The nanobody covers a largely helical patch on its target, a DUF2384 domain-containing protein from Methylophaga. Aromatic and aliphatic side chains sit there among charged ones, and a short loop runs through the site. All structures and binding effects described here come from computation, not from experiment.

Target sequence: MSNPKIQQLQEDESYIKISQKYPHIAKKLIIFWGSEFCEPYLDSLFTETRSGTRRGFPPEDMQALLNIRLLHEELYELERKQDIWTYPH

Starting nanobody: QVQLVETGGGSVQAGDSLTLSCAASERISSFILMGWYRQVPGKEREPVAALHVEDDVTNYADSVEGRFTISRDNAKNTMYLRMSSLKPEDTAVYYCAATRYSGYYGRFEYWGQGTQVTVSS

Co-folded model of the target and the binder:
Amino acid sequence: MSNPKIQQLQEDESYIKISQKYPHIAKKLIIFWGSEFCEPYLDSLFTETRSGTRRGFPPEDMQALLNIRLLHEELYELERKQDIWTYPH
Amino acid sequence: QVQLVETGGGSVQAGDSLTLSCAASERISSFILMGWYRQVPGKEREPVAALHVEDDVTNYADSVEGRFTISRDNAKNTMYLRMSSLKPEDTAVYYCAATRYSGYYGRFEYWGQGTQVTVSS
């Protein structure tokens, strides 16, 4: 059954632009959307890694990635307020 | 009920390697995501590594990228975390986790009981 938040992402104009140019990024966004692993991945796209790569996006693509990050931040803050973090056992 | 059991923890020196195993009571192919978390007493549990079971797409916390590798062996029903170049700050209880629910809620349904990793200077 489709996740409504995944559908929202898939219909997002910025996501559609990214999916057309960067299918590997789009795939990871779908896989990790809403999880604790999505924010570190998005952050890695904006910040220098040890090698200083992946930050060379054209301005319109960088803006699209920022818009996607903001969409995820809204989702993440809502889930955090609902205490969705699970403790082991 | 699904059970996950971690093994392979222990005490090692900085710079050493260690491989953790997570044995599942059901077939790994039934999960959507599997992952590893770690927790230092007094701190919140933090994500370490995750694996999308269908196609082995992975993601890592920045603090472990390049040093840790998540993998799985379907025939053995086991997920692994290979940890190399270990540092004292990697000292924690490590938990494996799995879910059949795709990513939206940010939650793993099933958790192991944890295995201690201690890295001495």

Numbering runs sequentially along each chain, with no antibody scheme, and residues belong to the nanobody unless labelled as the target's. At the start, CDR2 lies against target K27, K28, I31 and F32, framework Y37 and P47 cover target E36 and F37, and CDR3 reaches target G34 and the N-terminus. Each candidate is compared with the baseline, the best design so far.

## Candidate 1: N59K, G103D, Y104F

In CDR2, N59 rests on target F32 and hydrogen-bonds to the backbone of target F37. In CDR3, G103 grazes target W33 and G34, while Y104 leans on target K5. Together the edits are predicted to destabilize the complex, and no reliable pose emerges. Lysine's charge may suit the aromatic surroundings poorly, but the CDR3 edits could also be responsible.

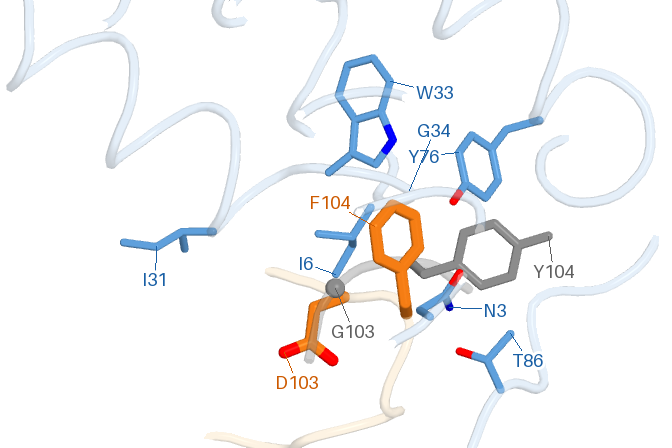
Y104F and G103D near target N3, W33 and G34, with old side chains gray, new ones orange and target residues blue. Only one of the repeated predictions is pictured each time, with dashes for its possible hydrogen bonds; some don't hold up in repeat predictions, and the text doesn't count them.

## Candidate 2: I32D, N59L, Y105D

I32 in CDR1 has no lasting target contact, N59 sits by target F32 and F37, and Y105 in CDR3 brushes target G34, E79 and I84. Predicted affinity increases, making this the baseline.

L59 nestles against target F32, F37 and Y41, while D32 stays unengaged and D105 makes only light contact. Framework D62 also meets target S44, and G103 gains a backbone hydrogen bond to target N3. A hydrophobic side chain among aromatic rings is the likeliest explanation, though the edits are not separated.

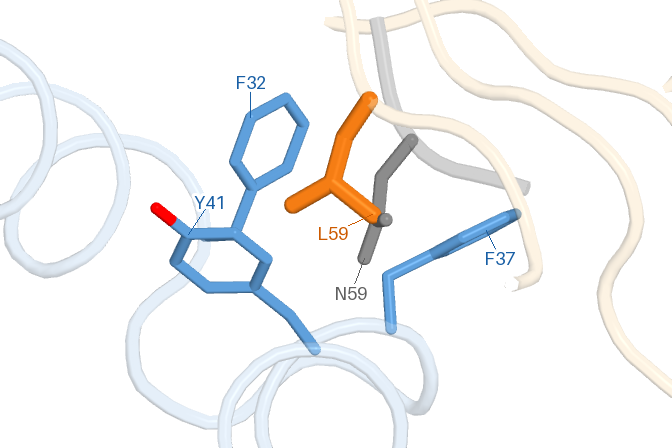
N59L beside target F32, F37 and Y41.

## Candidate 3: A50D

The methyl group of A50, in CDR2, touches target F32 and F37. This edit is predicted to be very harmful, leaving the binding mode uncertain. Aspartate probably has to shed water against the rings without finding a partner for its charge.

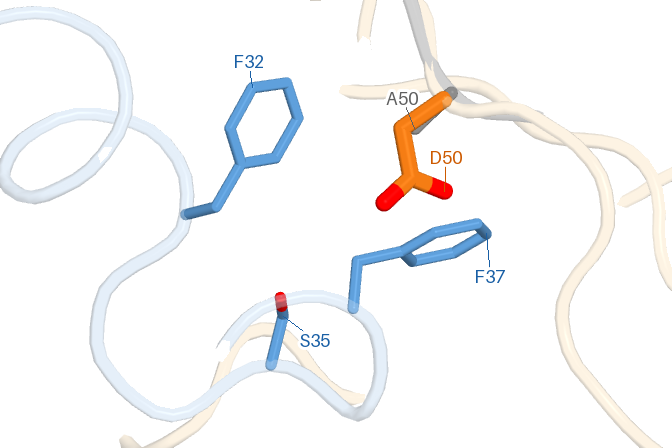
A50D overlaid on the baseline pose, with target F32, S35 and F37.

## Candidate 4: H52F, Y104H

H52 in CDR2 lies against target I31, and Y104 now has a backbone hydrogen bond to target N3. The pair is expected to give a weaker binder. Without a dependable pose the cause is unclear, although phenylalanine may fit histidine's space poorly.

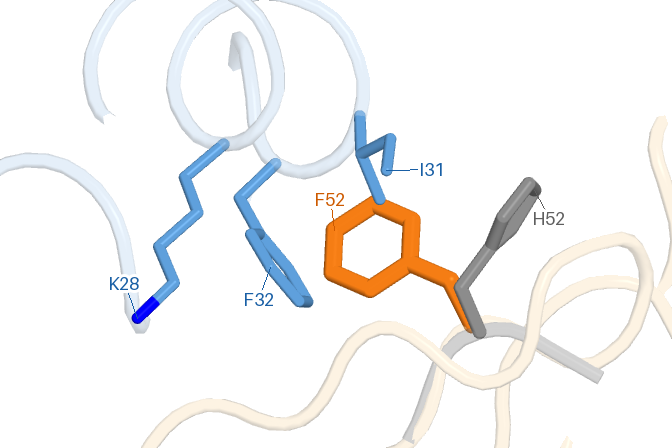
H52F overlaid on the baseline pose, with target K28, I31 and F32.

## Candidate 5: H52N, Y104L

The same positions change, H52 on target I31 and Y104 by target N3. Predicted affinity decreases sharply, and the nanobody cannot be placed with confidence. Asparagine keeps some of histidine's polarity but may lose the ring's contact with target I31. This candidate alone cannot tell the edits apart.

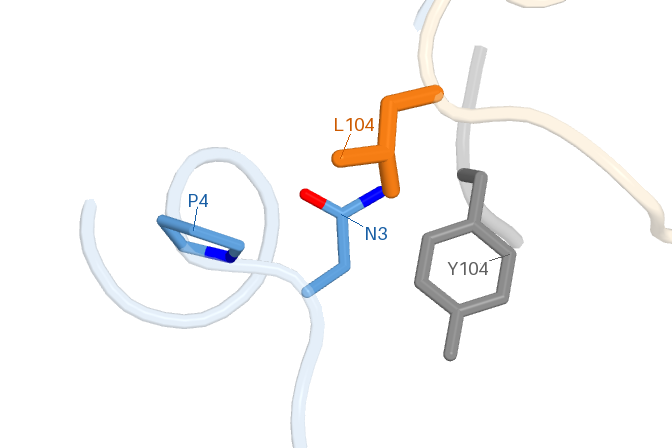
Y104L overlaid on the baseline pose, with target N3 and P4.

## Candidate 6: Y104L

Here only Y104, with its backbone bond to target N3, is replaced. The edit is predicted to be neutral, so the baseline stays. L104 just grazes target N3, and D105 comes near the like-charged target E79. The tyrosine ring appears dispensable, which points to H52N as the main problem in candidate 5.

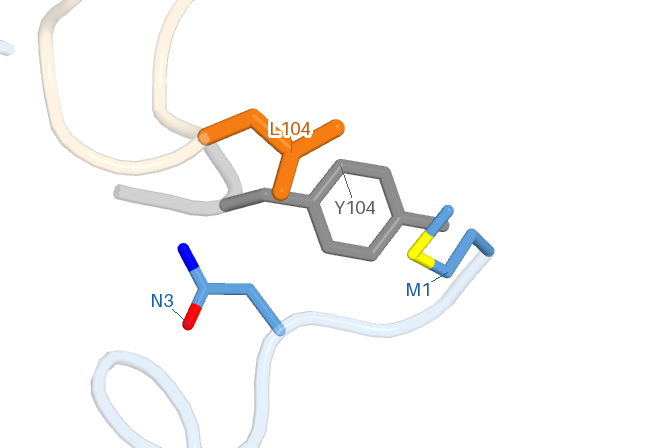
Y104L beside target M1 and N3.

## Candidate 7: H52M, L59V

H52 contacts target I31, and L59 lies among target F32, F37 and Y41. The combination is predicted to be deleterious.

M52 spreads across target K28, I31 and F32, and V59 adds target P40, but the pose moves. D55 trades its salt bridge with target K27 for one with target K28, and E54 takes over target K27. A50 loses target F32, and V57 loses target K27. The new contacts may not compensate for the displaced ones.

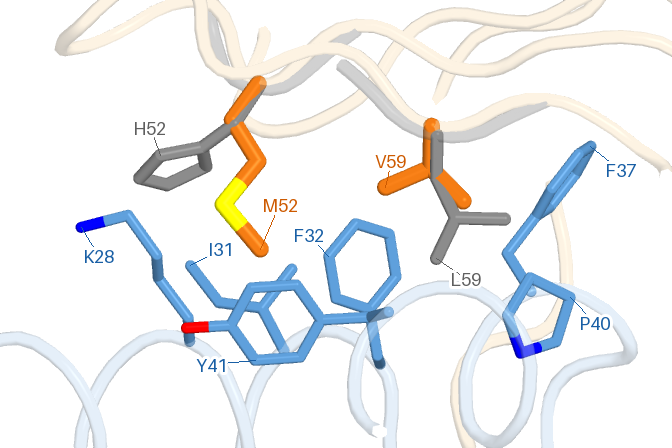
L59V and H52M with target K28, I31, F32, F37, P40 and Y41, the old binder overlaid on the new pose.

## Candidate 8: L59W, G103V, F108L

L59 sits in the target's aromatic cluster, G103 has a backbone bond to target N3, and F108 in CDR3 rests on target F37. These edits are predicted to destabilize the complex severely, and no trustworthy pose results. Tryptophan may be too large, valine may restrict the loop, and leucine removes a ring contact; any could contribute.

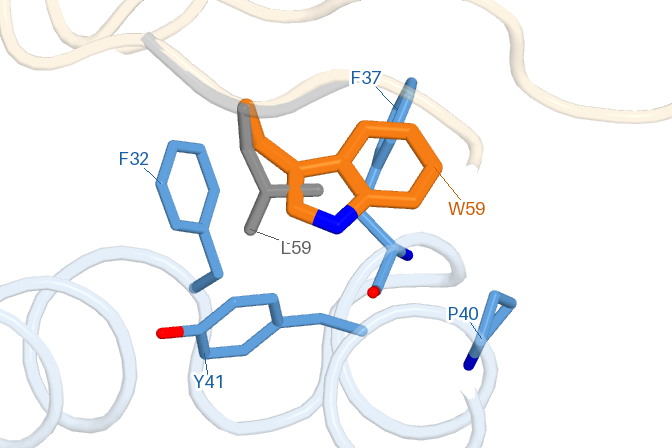
L59W overlaid on the baseline pose, with target F32, F37, P40 and Y41.

## Candidate 9: V57W

V57 in CDR2 fits against target K27, K28 and I31. With tryptophan there, the nanobody is expected to be a much weaker binder, and its placement is uncertain. The indole probably needs more room than the helix face allows.

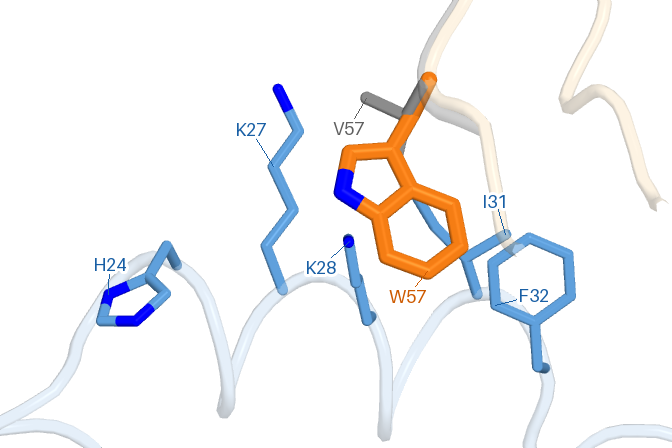
V57W overlaid on the baseline pose, with target K27, K28, I31 and F32.

## Candidate 10: A50I, D55V, D105L

A50 touches target F32 and F37, D55 in CDR2 forms a salt bridge with target K27, and D105 skims target N3, G34 and Y76. Making all three more hydrophobic is predicted to be harmful. No clear pose is available, but valine cannot keep the salt bridge, and isoleucine may crowd alanine's space.

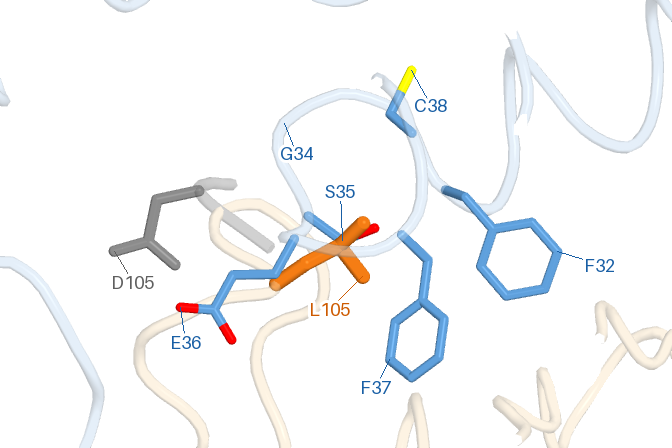
D105L overlaid on the baseline pose, with target G34, S35, E36 and F37.

## Candidate 11: L33I, L59N, Y101S

L33 in CDR1 contacts target F32, L59 meets target F32, F37 and Y41, and Y101 in CDR3 has no consistent target partner. Predicted affinity decreases steeply, with no settled binding mode. Restoring asparagine presumably gives up leucine's hydrophobic contact, though the other edits may add to the loss.

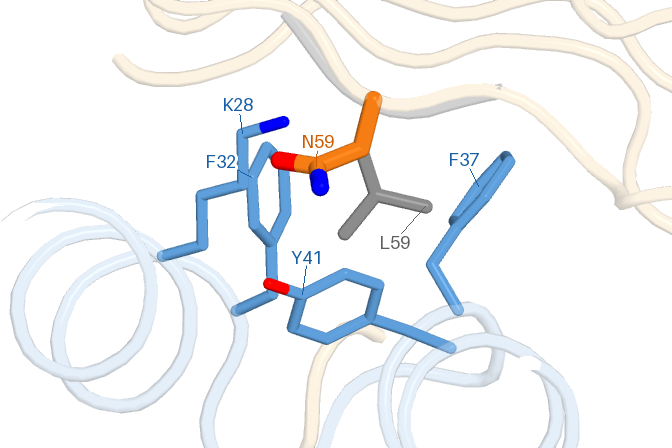
L59N overlaid on the baseline pose, with target K28, F32, F37 and Y41.

## Candidate 12: L33P, T58R

L33 rests on target F32, and T58 in CDR2 has a backbone hydrogen bond to target K28. The pair is predicted to be strongly deleterious, and the pose is unresolved. Proline could distort the backbone, while arginine brings positive charge toward the target's lysines.

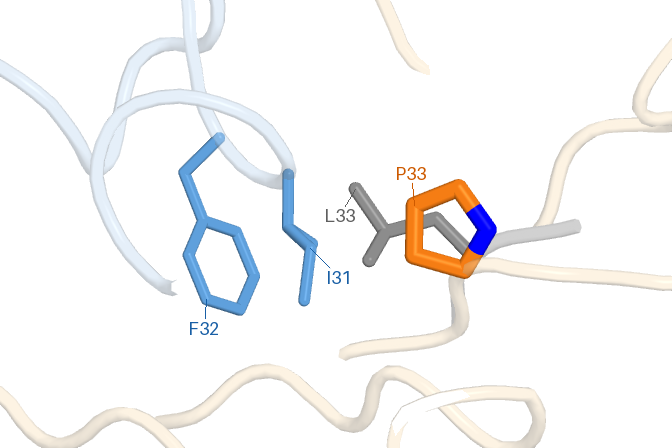
L33P overlaid on the baseline pose, with target I31 and F32.

## Candidate 13: H52I, Y104Q

H52 sits on target I31, and Y104 bonds through the backbone to target N3. This candidate is expected to be a weaker binder.

I52 contacts target K28, F32 and Y41 instead, and Q104 brushes target I6. As in candidate 7, the pose shifts, D55 switches to target K28, A50 loses target F32, and V57 loses target K27. The repeated pattern suggests that histidine helps hold CDR2 in register.

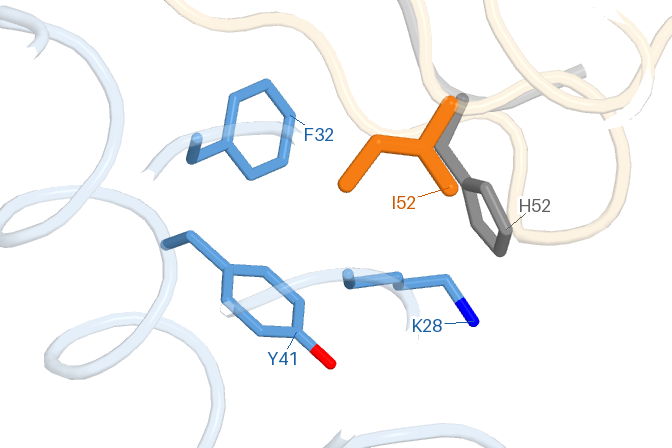
H52I with target K28, F32 and Y41, the old binder overlaid on the new pose.

## Candidate 14: L59I, Y104E

L59 lies against target F32, F37 and Y41, and Y104 has its backbone bond to target N3. The edits are predicted to stabilize the complex, and both enter the baseline. I59 and E104 keep the same partners, so the contacts do not explain the gain. Isoleucine may fit the rings better, but glutamate could matter just as much.

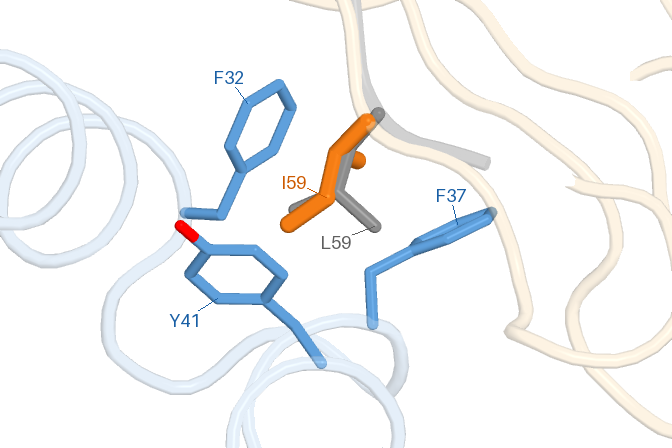
L59I beside target F32, F37 and Y41.

## Candidate 15: E104S, D105E

E104 holds the backbone bond to target N3, while D105 lightly touches target G34 and Y76. Predicted affinity is essentially unchanged, and neither edit is kept.

S104 loses steady contact. The longer E105 hydrogen-bonds to target N3 and Y76 and makes a backbone bond with target S35, but it also approaches target E79. Repulsion and the lost contact may cancel the gains.

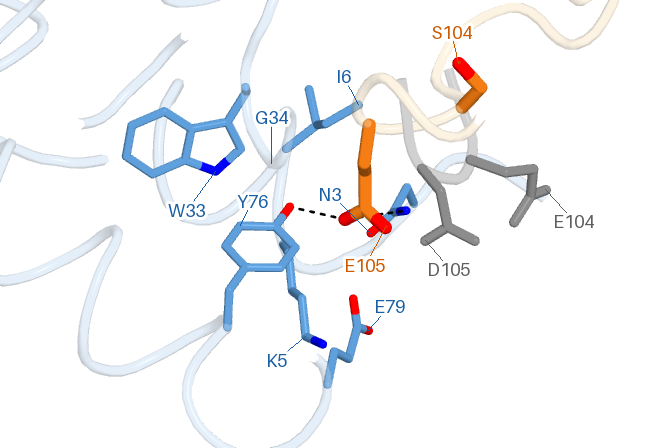
D105E and E104S near target N3, G34, Y76 and E79.

## Candidate 16: S102V

S102 in CDR3 makes no persistent contact with the target. Valine is predicted to be beneficial and joins the baseline.

V102 settles against target S35 as the pose shifts, and G106 gains a backbone-to-backbone hydrogen bond with target E36. In exchange, T58 loses its bond to target K28, D62 leaves target S44, and E104 nears target E79. Valine probably seats CDR3 more firmly along the target loop.

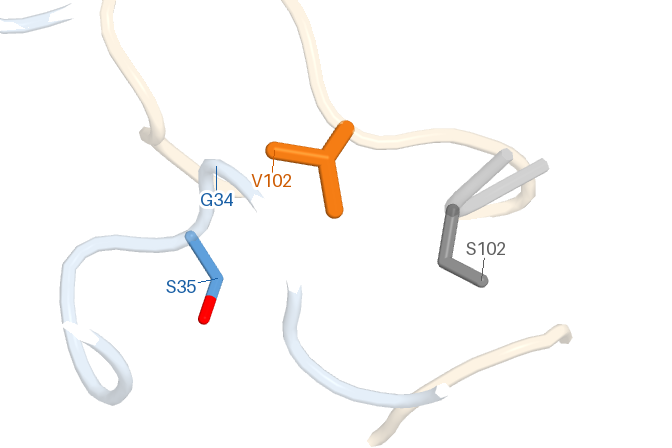
S102V beside target G34 and S35.

## Candidate 17: H52Y, D55S, G103I

H52 contacts target I31, D55 pairs with target K27, and G103 now has no steady partner. The set is predicted to be very harmful and yields no convincing pose. Losing the salt bridge, enlarging the ring at 52 and stiffening CDR3 are all plausible causes.

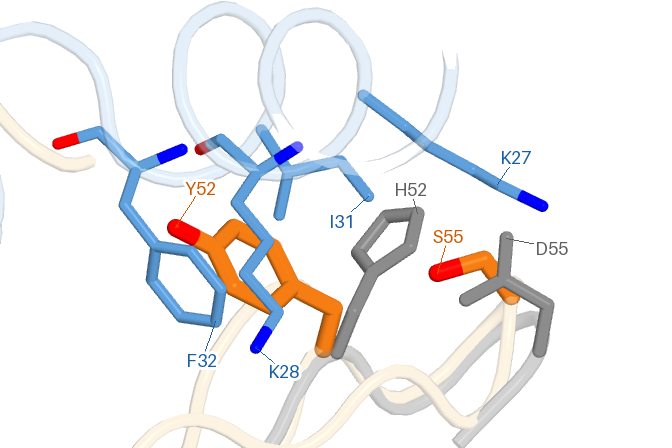
H52Y and D55S overlaid on the baseline pose, with target K27, K28, I31 and F32.

## The resulting design

Candidate 16 is the best overall, carrying I32D, N59I, S102V, Y104E and Y105D. It is expected to be a much stronger binder than the start, though its modelled interface is only moderately confident.

Final nanobody: QVQLVETGGGSVQAGDSLTLSCAASERISSFDLMGWYRQVPGKEREPVAALHVEDDVTIYADSVEGRFTISRDNAKNTMYLRMSSLKPEDTAVYYCAATRYVGEDGRFEYWGQGTQVTVSS

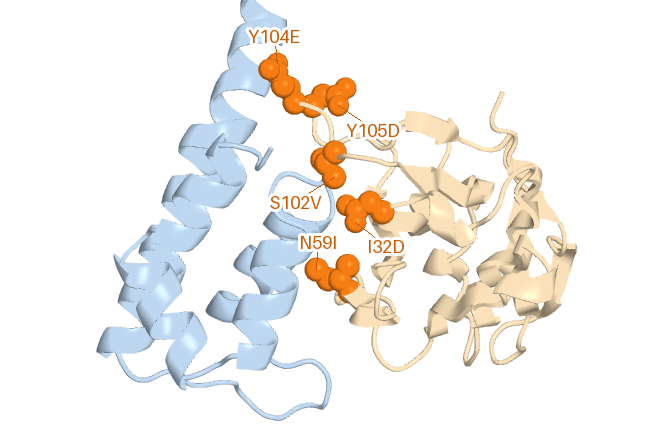
The final complex, with the target pale blue, the nanobody pale orange and side chains that differ from the start as orange spheres.

## What this target wants

The predictions favor a close hydrophobic fit around target F32, F37 and Y41. That means isoleucine or leucine at 59 and a small alanine at 50, with L33, Y37, P47 and F108 completing the cover. Along the target helix, they favor H52 and a compact V57 against target I31, with acidic D55 facing target K27. Framework Y37 also hydrogen-bonds to target E36, and E65 pairs with target R50.

In CDR3, valine at 102 is preferred to serine, alongside the backbone bond from G106 to target E36. Positions 104 and 105 look more tolerant and end up in backbone hydrogen bonds with target R80. Like charges remain where E104 nears target E79 and D62 nears target E48.

The clearest things to avoid are aspartate at 50 and tryptophan at 57. Replacing H52, L33 or D55, or putting a polar or very bulky residue at 59, also accompanies predicted losses, although those edits always come in combination with others.